A binder for this site had to satisfy several kinds of chemistry at once. On the target, a molybdopterin-guanine dinucleotide biosynthesis protein B (MobB) domain-containing protein from Paenibacillaceae, a helical stretch mixing glutamates with hydrophobic side chains lay beside loops carrying lysines, histidines and phenylalanines.

The target sequence: MPTSIIQIVGFKNTGKTTLTAALVKQLAEAGCRVGTVKHDGHDFDIDHPGTDTWQHREAGAHKIAITSPHRTAIMEQRPTPLNELLQQFREMDWVIVEGFKQERYPKIVLIRKEEDEALVMQLEQVVAVASWYPVSFDGLPVFTVEDSAGMAAWIREERGKGAFVLEEPT

The starting design, a 74-residue minibinder: NRMLELARKAAKNEGEFRFYLMEIKRLGKREAEIEAKLAAGASAAVKAEHRENRHEMKLLEGMLMIKAGIDDDD

Predicted starting complex, target first:
Amino acid sequence: MPTSIIQIVGFKNTGKTTLTAALVKQLAEAGCRVGTVKHDGHDFDIDHPGTDTWQHREAGAHKIAITSPHRTAIMEQRPTPLNELLQQFREMDWVIVEGFKQERYPKIVLIRKEEDEALVMQLEQVVAVASWYPVSFDGLPVFTVEDSAGMAAWIREERGKGAFVLEEPT
Amino acid sequence: NRMLELARKAAKNEGEFRFYLMEIKRLGKREAEIEAKLAAGASAAVKAEHRENRHEMKLLEGMLMIKAGIDDDD
């Protein structure tokens, strides 16, 4: 089957990372190869001062790679559009995207407060809601935020019907 | 005032800002009218009207947060 994509979006402190990690666990336990992509609206630092690769970056390297027998990291000193990032994940069964709420991929919206409901109404391709409180939206499944097993089962079932396909570049 | 700050961040121009201010004012005026009814007697119908207006105010806040580009990373 082609790679499937789903976004996990919500305002700050709605549990995006917790839900993303729980869904990764559920899908991996079901035998899926799972990738993740996360938006950070601020700078981030994966490396730390004093490492060889940190020193390469401080010296002015624009692209750095480090590899070992078990893992590889690649760091680029530029912003990368989501559609470009996703091309690196085509060998995965699933890619879960945390954030990028304005992007137009199928998404689960996390809501914790009433003002968060605006996301369900305003964003493109909302397929489900994960809620901290009882709520309904016409035509959308709503899960409690703790029901990662239910959400995982639902997205896998919908995938079997052809949903969530990461389209080929045109 | 949080709503005013959001309206300033959300508006791309003065016309949009004034539109958002009009909506904030409209819901605020309705809230004051409902509070006067509650003070006069808190019927079930008036309490439902209050919940509805508060919900509309929350949805406006959320819409302004989206338009203002509030970062959702945590």

Every structure and binding outcome here came from computation rather than experiment. A script chose the mutations, applying each set to the best design so far, the current lead.

At the start, the binder's third helix lay against the target's helical stretch, with L59 on target E117 and M121, and I66 among target F11, A118, L119 and Q122. The binder's aspartate-rich tail reached into the target's loops.

## Mutant 1: helix charges and the tail

The mutations modeled here were E to R at position 52, K to A at 58, E to K at 61 and D to F at 72, and they appeared to enhance binding. Binder E61 had sat near the like charge of target E115, whereas K61 formed a salt bridge with it, replacing the one from K58. A58 still rested against target E114 and E115, and position 52 made no lasting contact.

In the tail, F72 gave up the aspartate's backbone hydrogen bond to target K16 and settled against G10, F11, K101 and L119, largely nonpolar surfaces that suit a phenyl ring. Binder D71 gained a backbone hydrogen bond with target K12, while H55 lost its hydrogen bond to target E114. Both the charge reversal and the ring plausibly helped, and this mutant became the current lead.

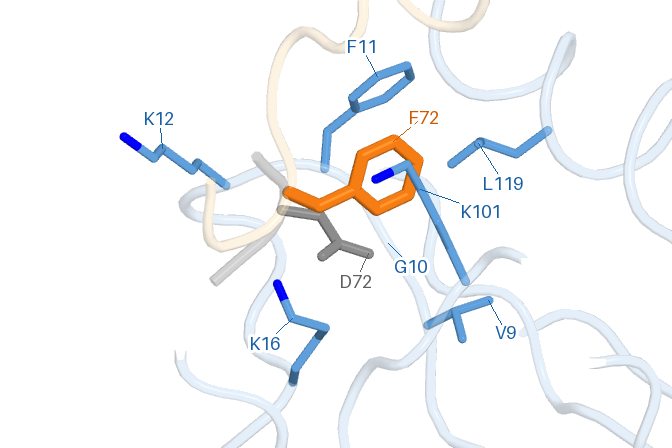
D to F at position 72, with the old side chain gray, the new one orange, and target residues including G10, F11, K101 and L119 blue. In every panel, a dashed line is a polar contact in that particular model; a bond that most other predictions lack is treated as absent in the text.

## Mutant 2: aromatics and a serine

Changing L to F at position 59, M to S at 63, I to Y at 70 and F to W at 72 brought a predicted loss in complex formation. F59 still touched target M121, and S63 gained a hydrogen bond to target Q122. However, W72 kept only target K101 from the phenylalanine's neighbors, and the backbone bond to target K12 disappeared. Tryptophan may have been too large for that niche. The lead stayed unchanged.

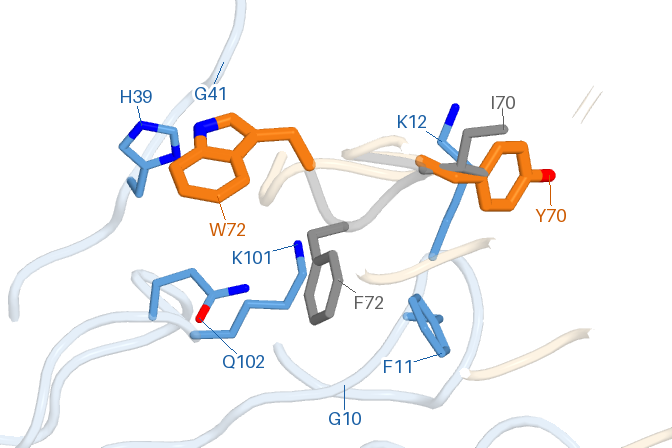
F to W at position 72 and I to Y at 70, with target G10, F11, K12 and K101.

## Mutant 3: where helix meets tail

Together, M to L at position 63, K to R at 67 and D to G at 71 rendered the binder stickier in the model. L63 leaned on target Q122, which methionine had only grazed, while R67 had no steady partner. G71 kept the backbone bond to target K12. Further along, binder D73 gained contact with target K12, and D74 settled against target H39 and formed a salt bridge with K101. Glycine's flexibility may have helped seat the acidic tail among those lysines. All three mutations were carried forward.

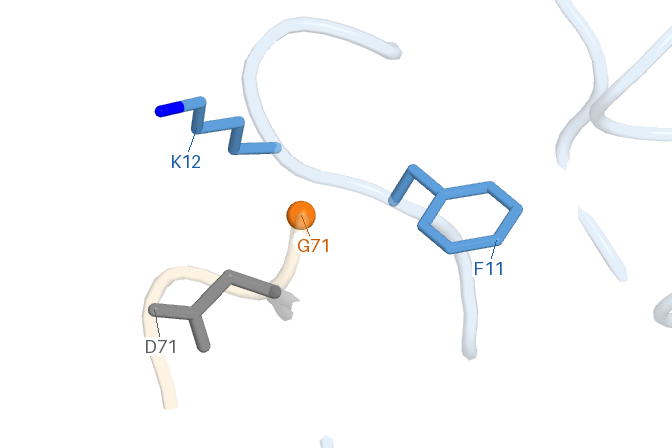
D to G at position 71, beside target F11 and K12.

## Mutant 4: the terminal aspartates

This case modeled H to F at position 55, D to N at 73 and D to E at 74, which appeared to impair binding severely. No reliable bound arrangement emerged, leaving only the old contacts as clues. D73 had formed a salt bridge with target K16, which neutral asparagine cannot do, and the longer E74 may have misplaced the charge that met target K101. Binder H55 had rested on target E114, an unpromising neighbor for phenylalanine.

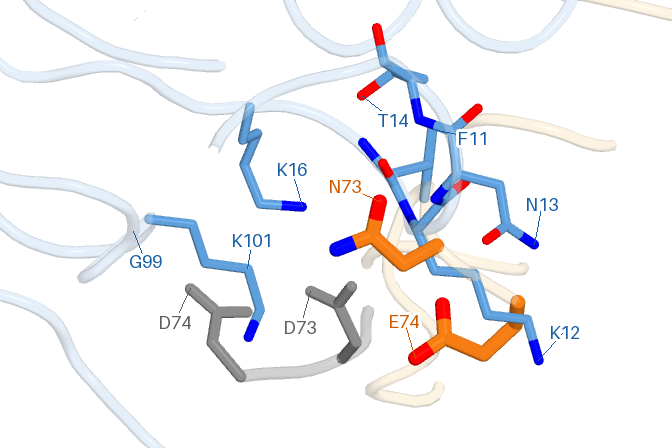
D to E at position 74 and D to N at 73, overlaid on the lead's pose near target K12, K16 and K101.

## Mutant 5: positions 55, 72 and 74

For H to G at position 55, F to W at 72 and D to Y at 74, the predicted consequence was a large loss in complex formation. The binder could not be placed with confidence. Glycine removed the side chain that had touched target E114, and tyrosine removed the charge paired with target K101, so the enlarged ring at 72 was only one suspect.

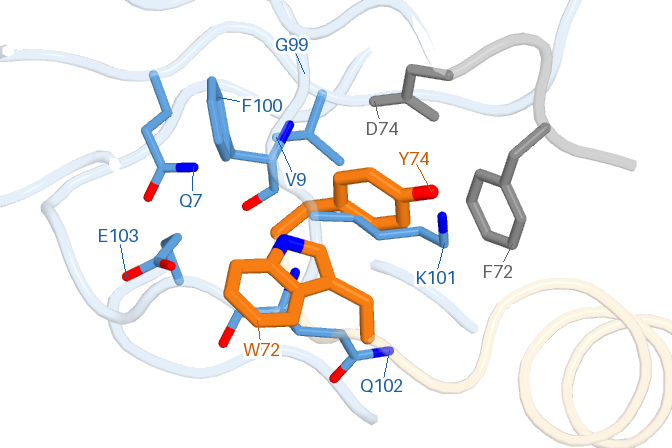
F to W at position 72 and D to Y at 74, overlaid on the lead's pose near target G99, F100 and K101.

## Mutant 6: leucine, lysine and tyrosine

Swapping A to L at position 58, I to K at 70 and F to Y at 72 made the binder far less sticky in the prediction, with no dependable pose. Tyrosine's hydroxyl may have fitted poorly beside target F11 and L119. Binder I70 had only brushed target F11, but lysine there added positive charge near the target's lysine-bearing loops.

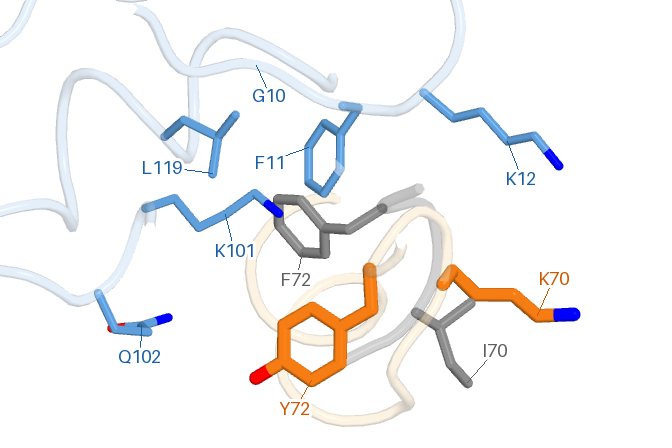
F to Y at position 72 and I to K at 70, with target F11, K12, K101 and L119.

## Mutant 7: along helix and tail

Modeled next were L to F at position 59, L to M at 63, F to Y at 72 and D to L at 74, and they appeared to weaken binding greatly. The pose was uncertain. Leucine at 74 could reproduce neither the aspartate's salt bridge to target K101 nor its hydrogen bond to the backbone of target F100, a plausible cost alongside the altered ring at 72.

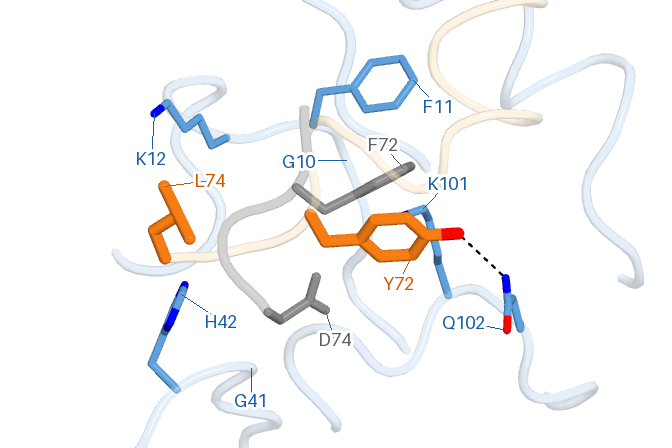
F to Y at position 72 and D to L at 74, with target F11, H42 and K101.

## Mutant 8: two glycines and the terminus

The computed effect of G to R at position 62, G to F at 71 and D to S at 74 was a steep loss in complex formation, without a trustworthy pose. Binder G62 had lightly touched target F11, E115 and A118, perhaps leaving little room for arginine. The tail also lost a flexible glycine and an acidic side chain.

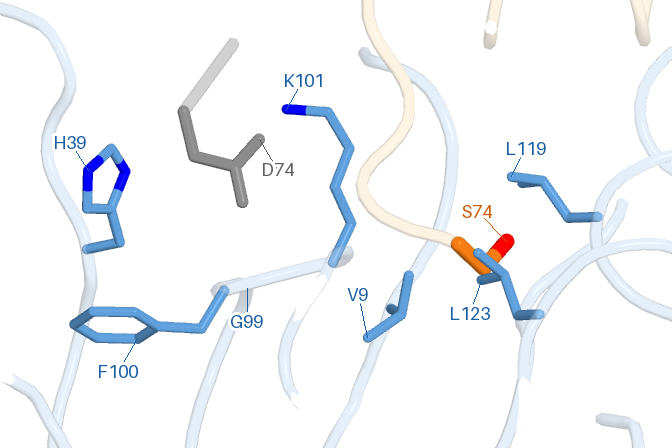
D to S at position 74, overlaid on the lead's pose near target H39, F100 and K101.

## Mutant 9: histidines in the helix

With A to T at position 58, K to H at 61, G to H at 62 and F to Y at 72, the binder was predicted to be much less sticky. No convincing complex emerged. Histidine, being mostly neutral, would be a poor substitute for K61 opposite target E115, and a ring at 62 may have crowded the facing helices.

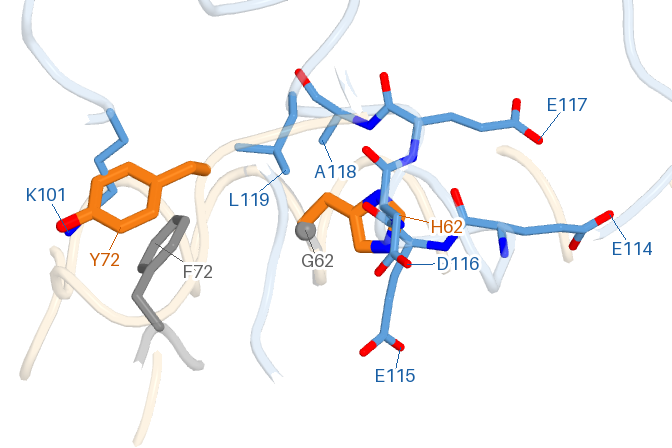
F to Y at position 72 and G to H at 62, overlaid on the lead's pose near target K101, E115 and A118.

## Mutant 10: the second helix and position 72

Here the model carried F to R at position 19, K to E at 29 and F to D at 72, which appeared to impair binding. Positions 19 and 29 had no steady target contact before or after. D72 traded the ring's packing for a salt bridge to target K101, while binder D74 lost its own bridge to that lysine and G71 lost its bond to target K12. The new aspartate may simply have competed for an existing partner.

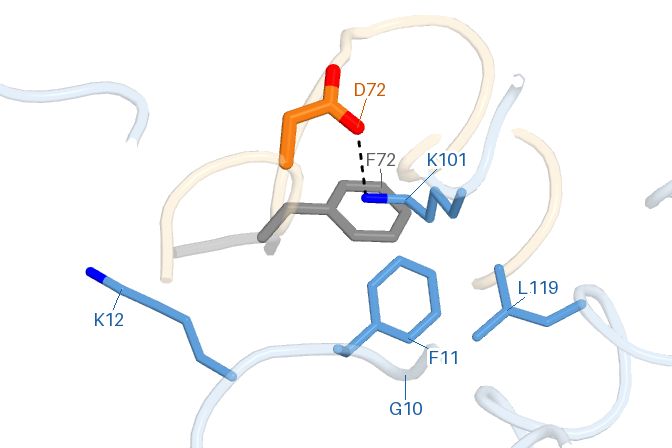
F to D at position 72, with target G10, F11, K101 and L119.

## Mutant 11: two leucines and an aspartate

Mutating L to K at position 59, L to I at 63 and D to F at 73 meant a large predicted loss in complex formation. With no reliable pose, the cause remained open. Lysine put a charge where leucine had met target M121 and E117, and phenylalanine removed the acid paired with target K16.

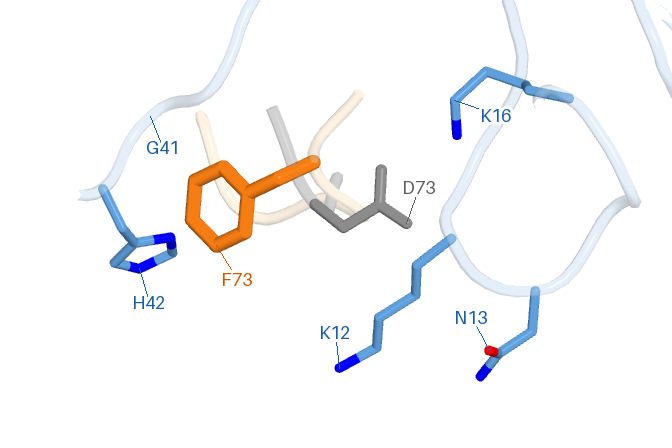
D to F at position 73, overlaid on the lead's pose near target K12, N13 and K16.

## Mutant 12: polar residues on the helix

In the model, G to N at position 62, M to D at 65, I to N at 66 and D to Y at 74 left the binder far less sticky and its placement unresolved. M65 had covered target F11, and I66 had nestled against target A118, L119 and Q122. Polar replacements are costly to bury on such a largely hydrophobic surface, though losing D74 could also have mattered.

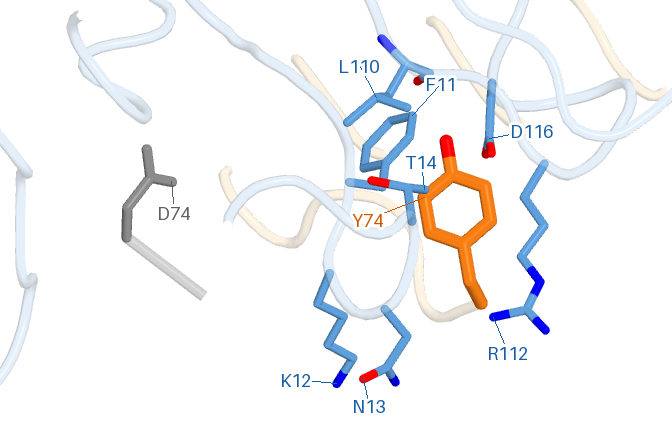
D to Y at position 74, overlaid on the lead's pose near target F11, K12 and N13.

## Mutant 13: amides and an isoleucine

This model combined L to N at position 59, G to I at 62 and D to Q at 73, and binding appeared to suffer badly. No pose was dependable. The mutations removed a hydrophobic partner for target M121, added bulk near target A118 and neutralized the partner of target K16, any of which might have contributed.

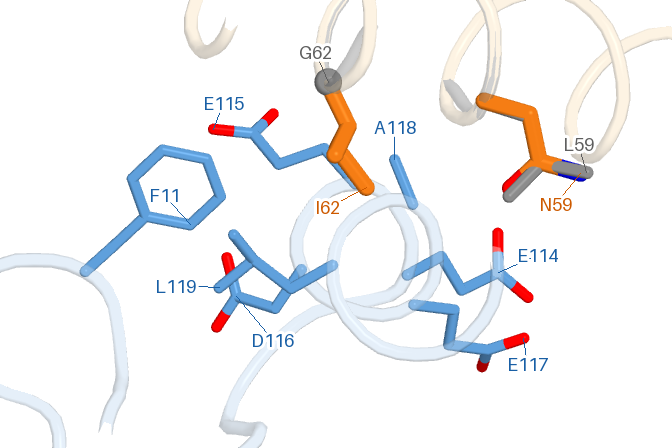
L to N at position 59 and G to I at 62, overlaid on the lead's pose near target F11, E115, E117 and A118.

## Mutant 14: positions 19, 48 and 56

For F to T at position 19, A to E at 48 and E to Q at 56, the predicted consequence was a gain in complex formation. None of these positions touched the target consistently, before or after, so the contacts did not explain the result. This mutant replaced mutant 3 as the current lead.

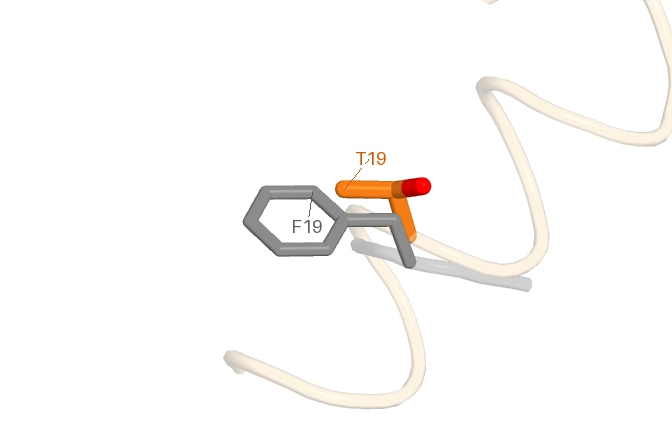
F to T at position 19, with no target residue close enough to draw.

## Mutant 15: larger side chains

Changing A to Y at position 58, K to R at 61 and D to W at 73 rendered the modeled binder much less sticky, with no credible pose. Arginine preserved the positive charge facing target E115, but tyrosine may have crowded that glutamate and its neighbor E114. Tryptophan could not supply the salt bridge to target K16.

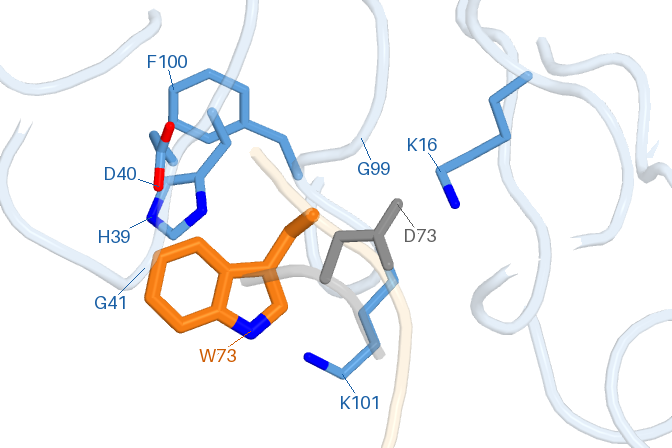
D to W at position 73, overlaid on the lead's pose near target K16, H39 and K101.

## Mutant 16: valine, tyrosine and arginine

The modeled mutations were I to V at position 66, F to Y at 72 and D to R at 74, and they appeared to impair binding sharply. The shorter V66 kept target F11 and L119 but lost A118 and Q122. Y72 left the phenylalanine's niche and merely grazed target K12. R74 lost target H39 and K101 and only brushed G41, consistent with repulsion between the arginine and the lysine.

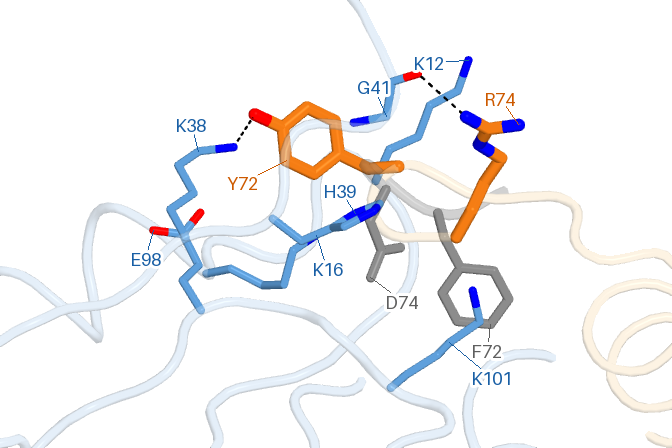
D to R at position 74 and F to Y at 72, with the lead overlaid on the new pose near target K12, H39, G41 and K101.

## Mutant 17: a proline in the helix

The computed result of A to K at position 58, G to P at 62, F to Y at 72 and D to R at 74 was a large loss in complex formation. The binder found no convincing placement. Proline may have distorted the contact helix, although both tail mutations had also appeared in the previous mutant's decline.

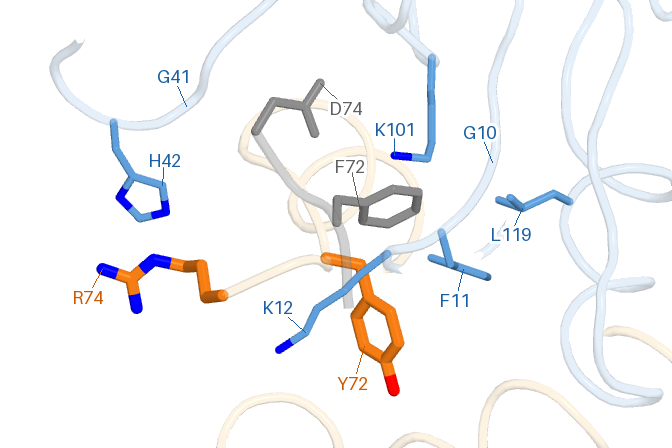
F to Y at position 72 and D to R at 74, with target F11, K12, K101 and L119.

## Mutant 18: revisiting starting residues

Reverting A to K at position 58, L to M at 63, G to D at 71 and F to D at 72 made the binder less sticky in the prediction. K58 touched target E114 without recovering its salt bridge to E115, and M63 kept target Q122. D71 lay against target F11 and K12, with a backbone hydrogen bond to K101. D72 again paired with target K101, and these contacts apparently did not make up for the missing ring. The lead was retained.

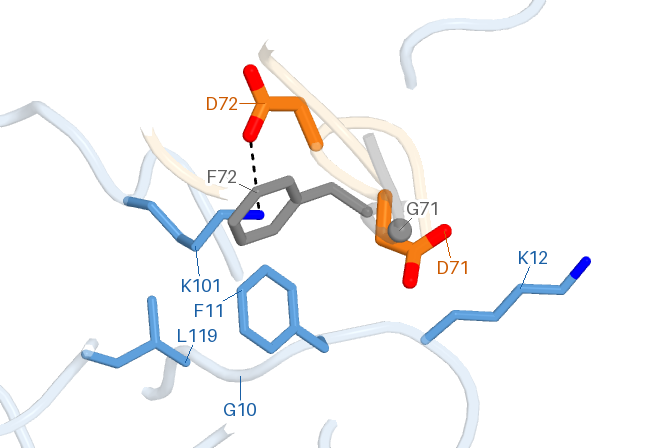
F to D at position 72 and G to D at 71, with target F11, K12, K101 and L119.

## What the predictions favored

The best design was mutant 14, which also carried the mutations of mutants 1 and 3. It was predicted to bind far better than the starting design, through a confidently modeled interface.

Its sequence: NRMLELARKAAKNEGEFRTYLMEIKRLGKREAEIEAKLAAGASAAVKEEHRRNRHQMALLKGLLMIRAGIGFDD

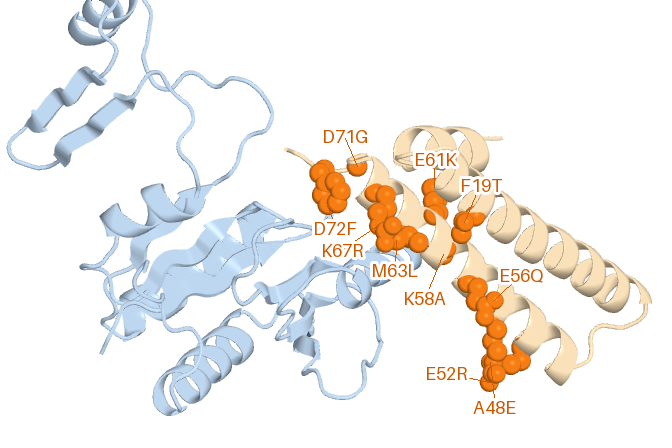
The whole final complex, with the target pale blue, the binder pale orange and side chains that differ from the start as orange spheres.

Because mutations always came in groups, the preferences at individual positions are inferences. Along the binder's third helix, the predictions favored lysine at 61 opposite target E115, small residues at 58 and 62, and a hydrophobic face. On that face, L59 met target M121, L63 met Q122, M65 met F11, and I66 spanned F11, A118, L119 and Q122. Binder H55 and R67 added hydrogen bonds to target E117 and Q122, respectively.

In the tail, they favored glycine at 71, bonded through its backbone to target K12, and phenylalanine at 72 against target G10, F11, K101 and L119. Aspartates completed the interface, with D73 pairing with target K16 and D74 engaging target H39 and K101.

The changes to avoid, on these predictions, were bulk at 58 or 62, polar replacements on the hydrophobic face, substitution of either terminal aspartate, and tyrosine, tryptophan or aspartate in place of F72.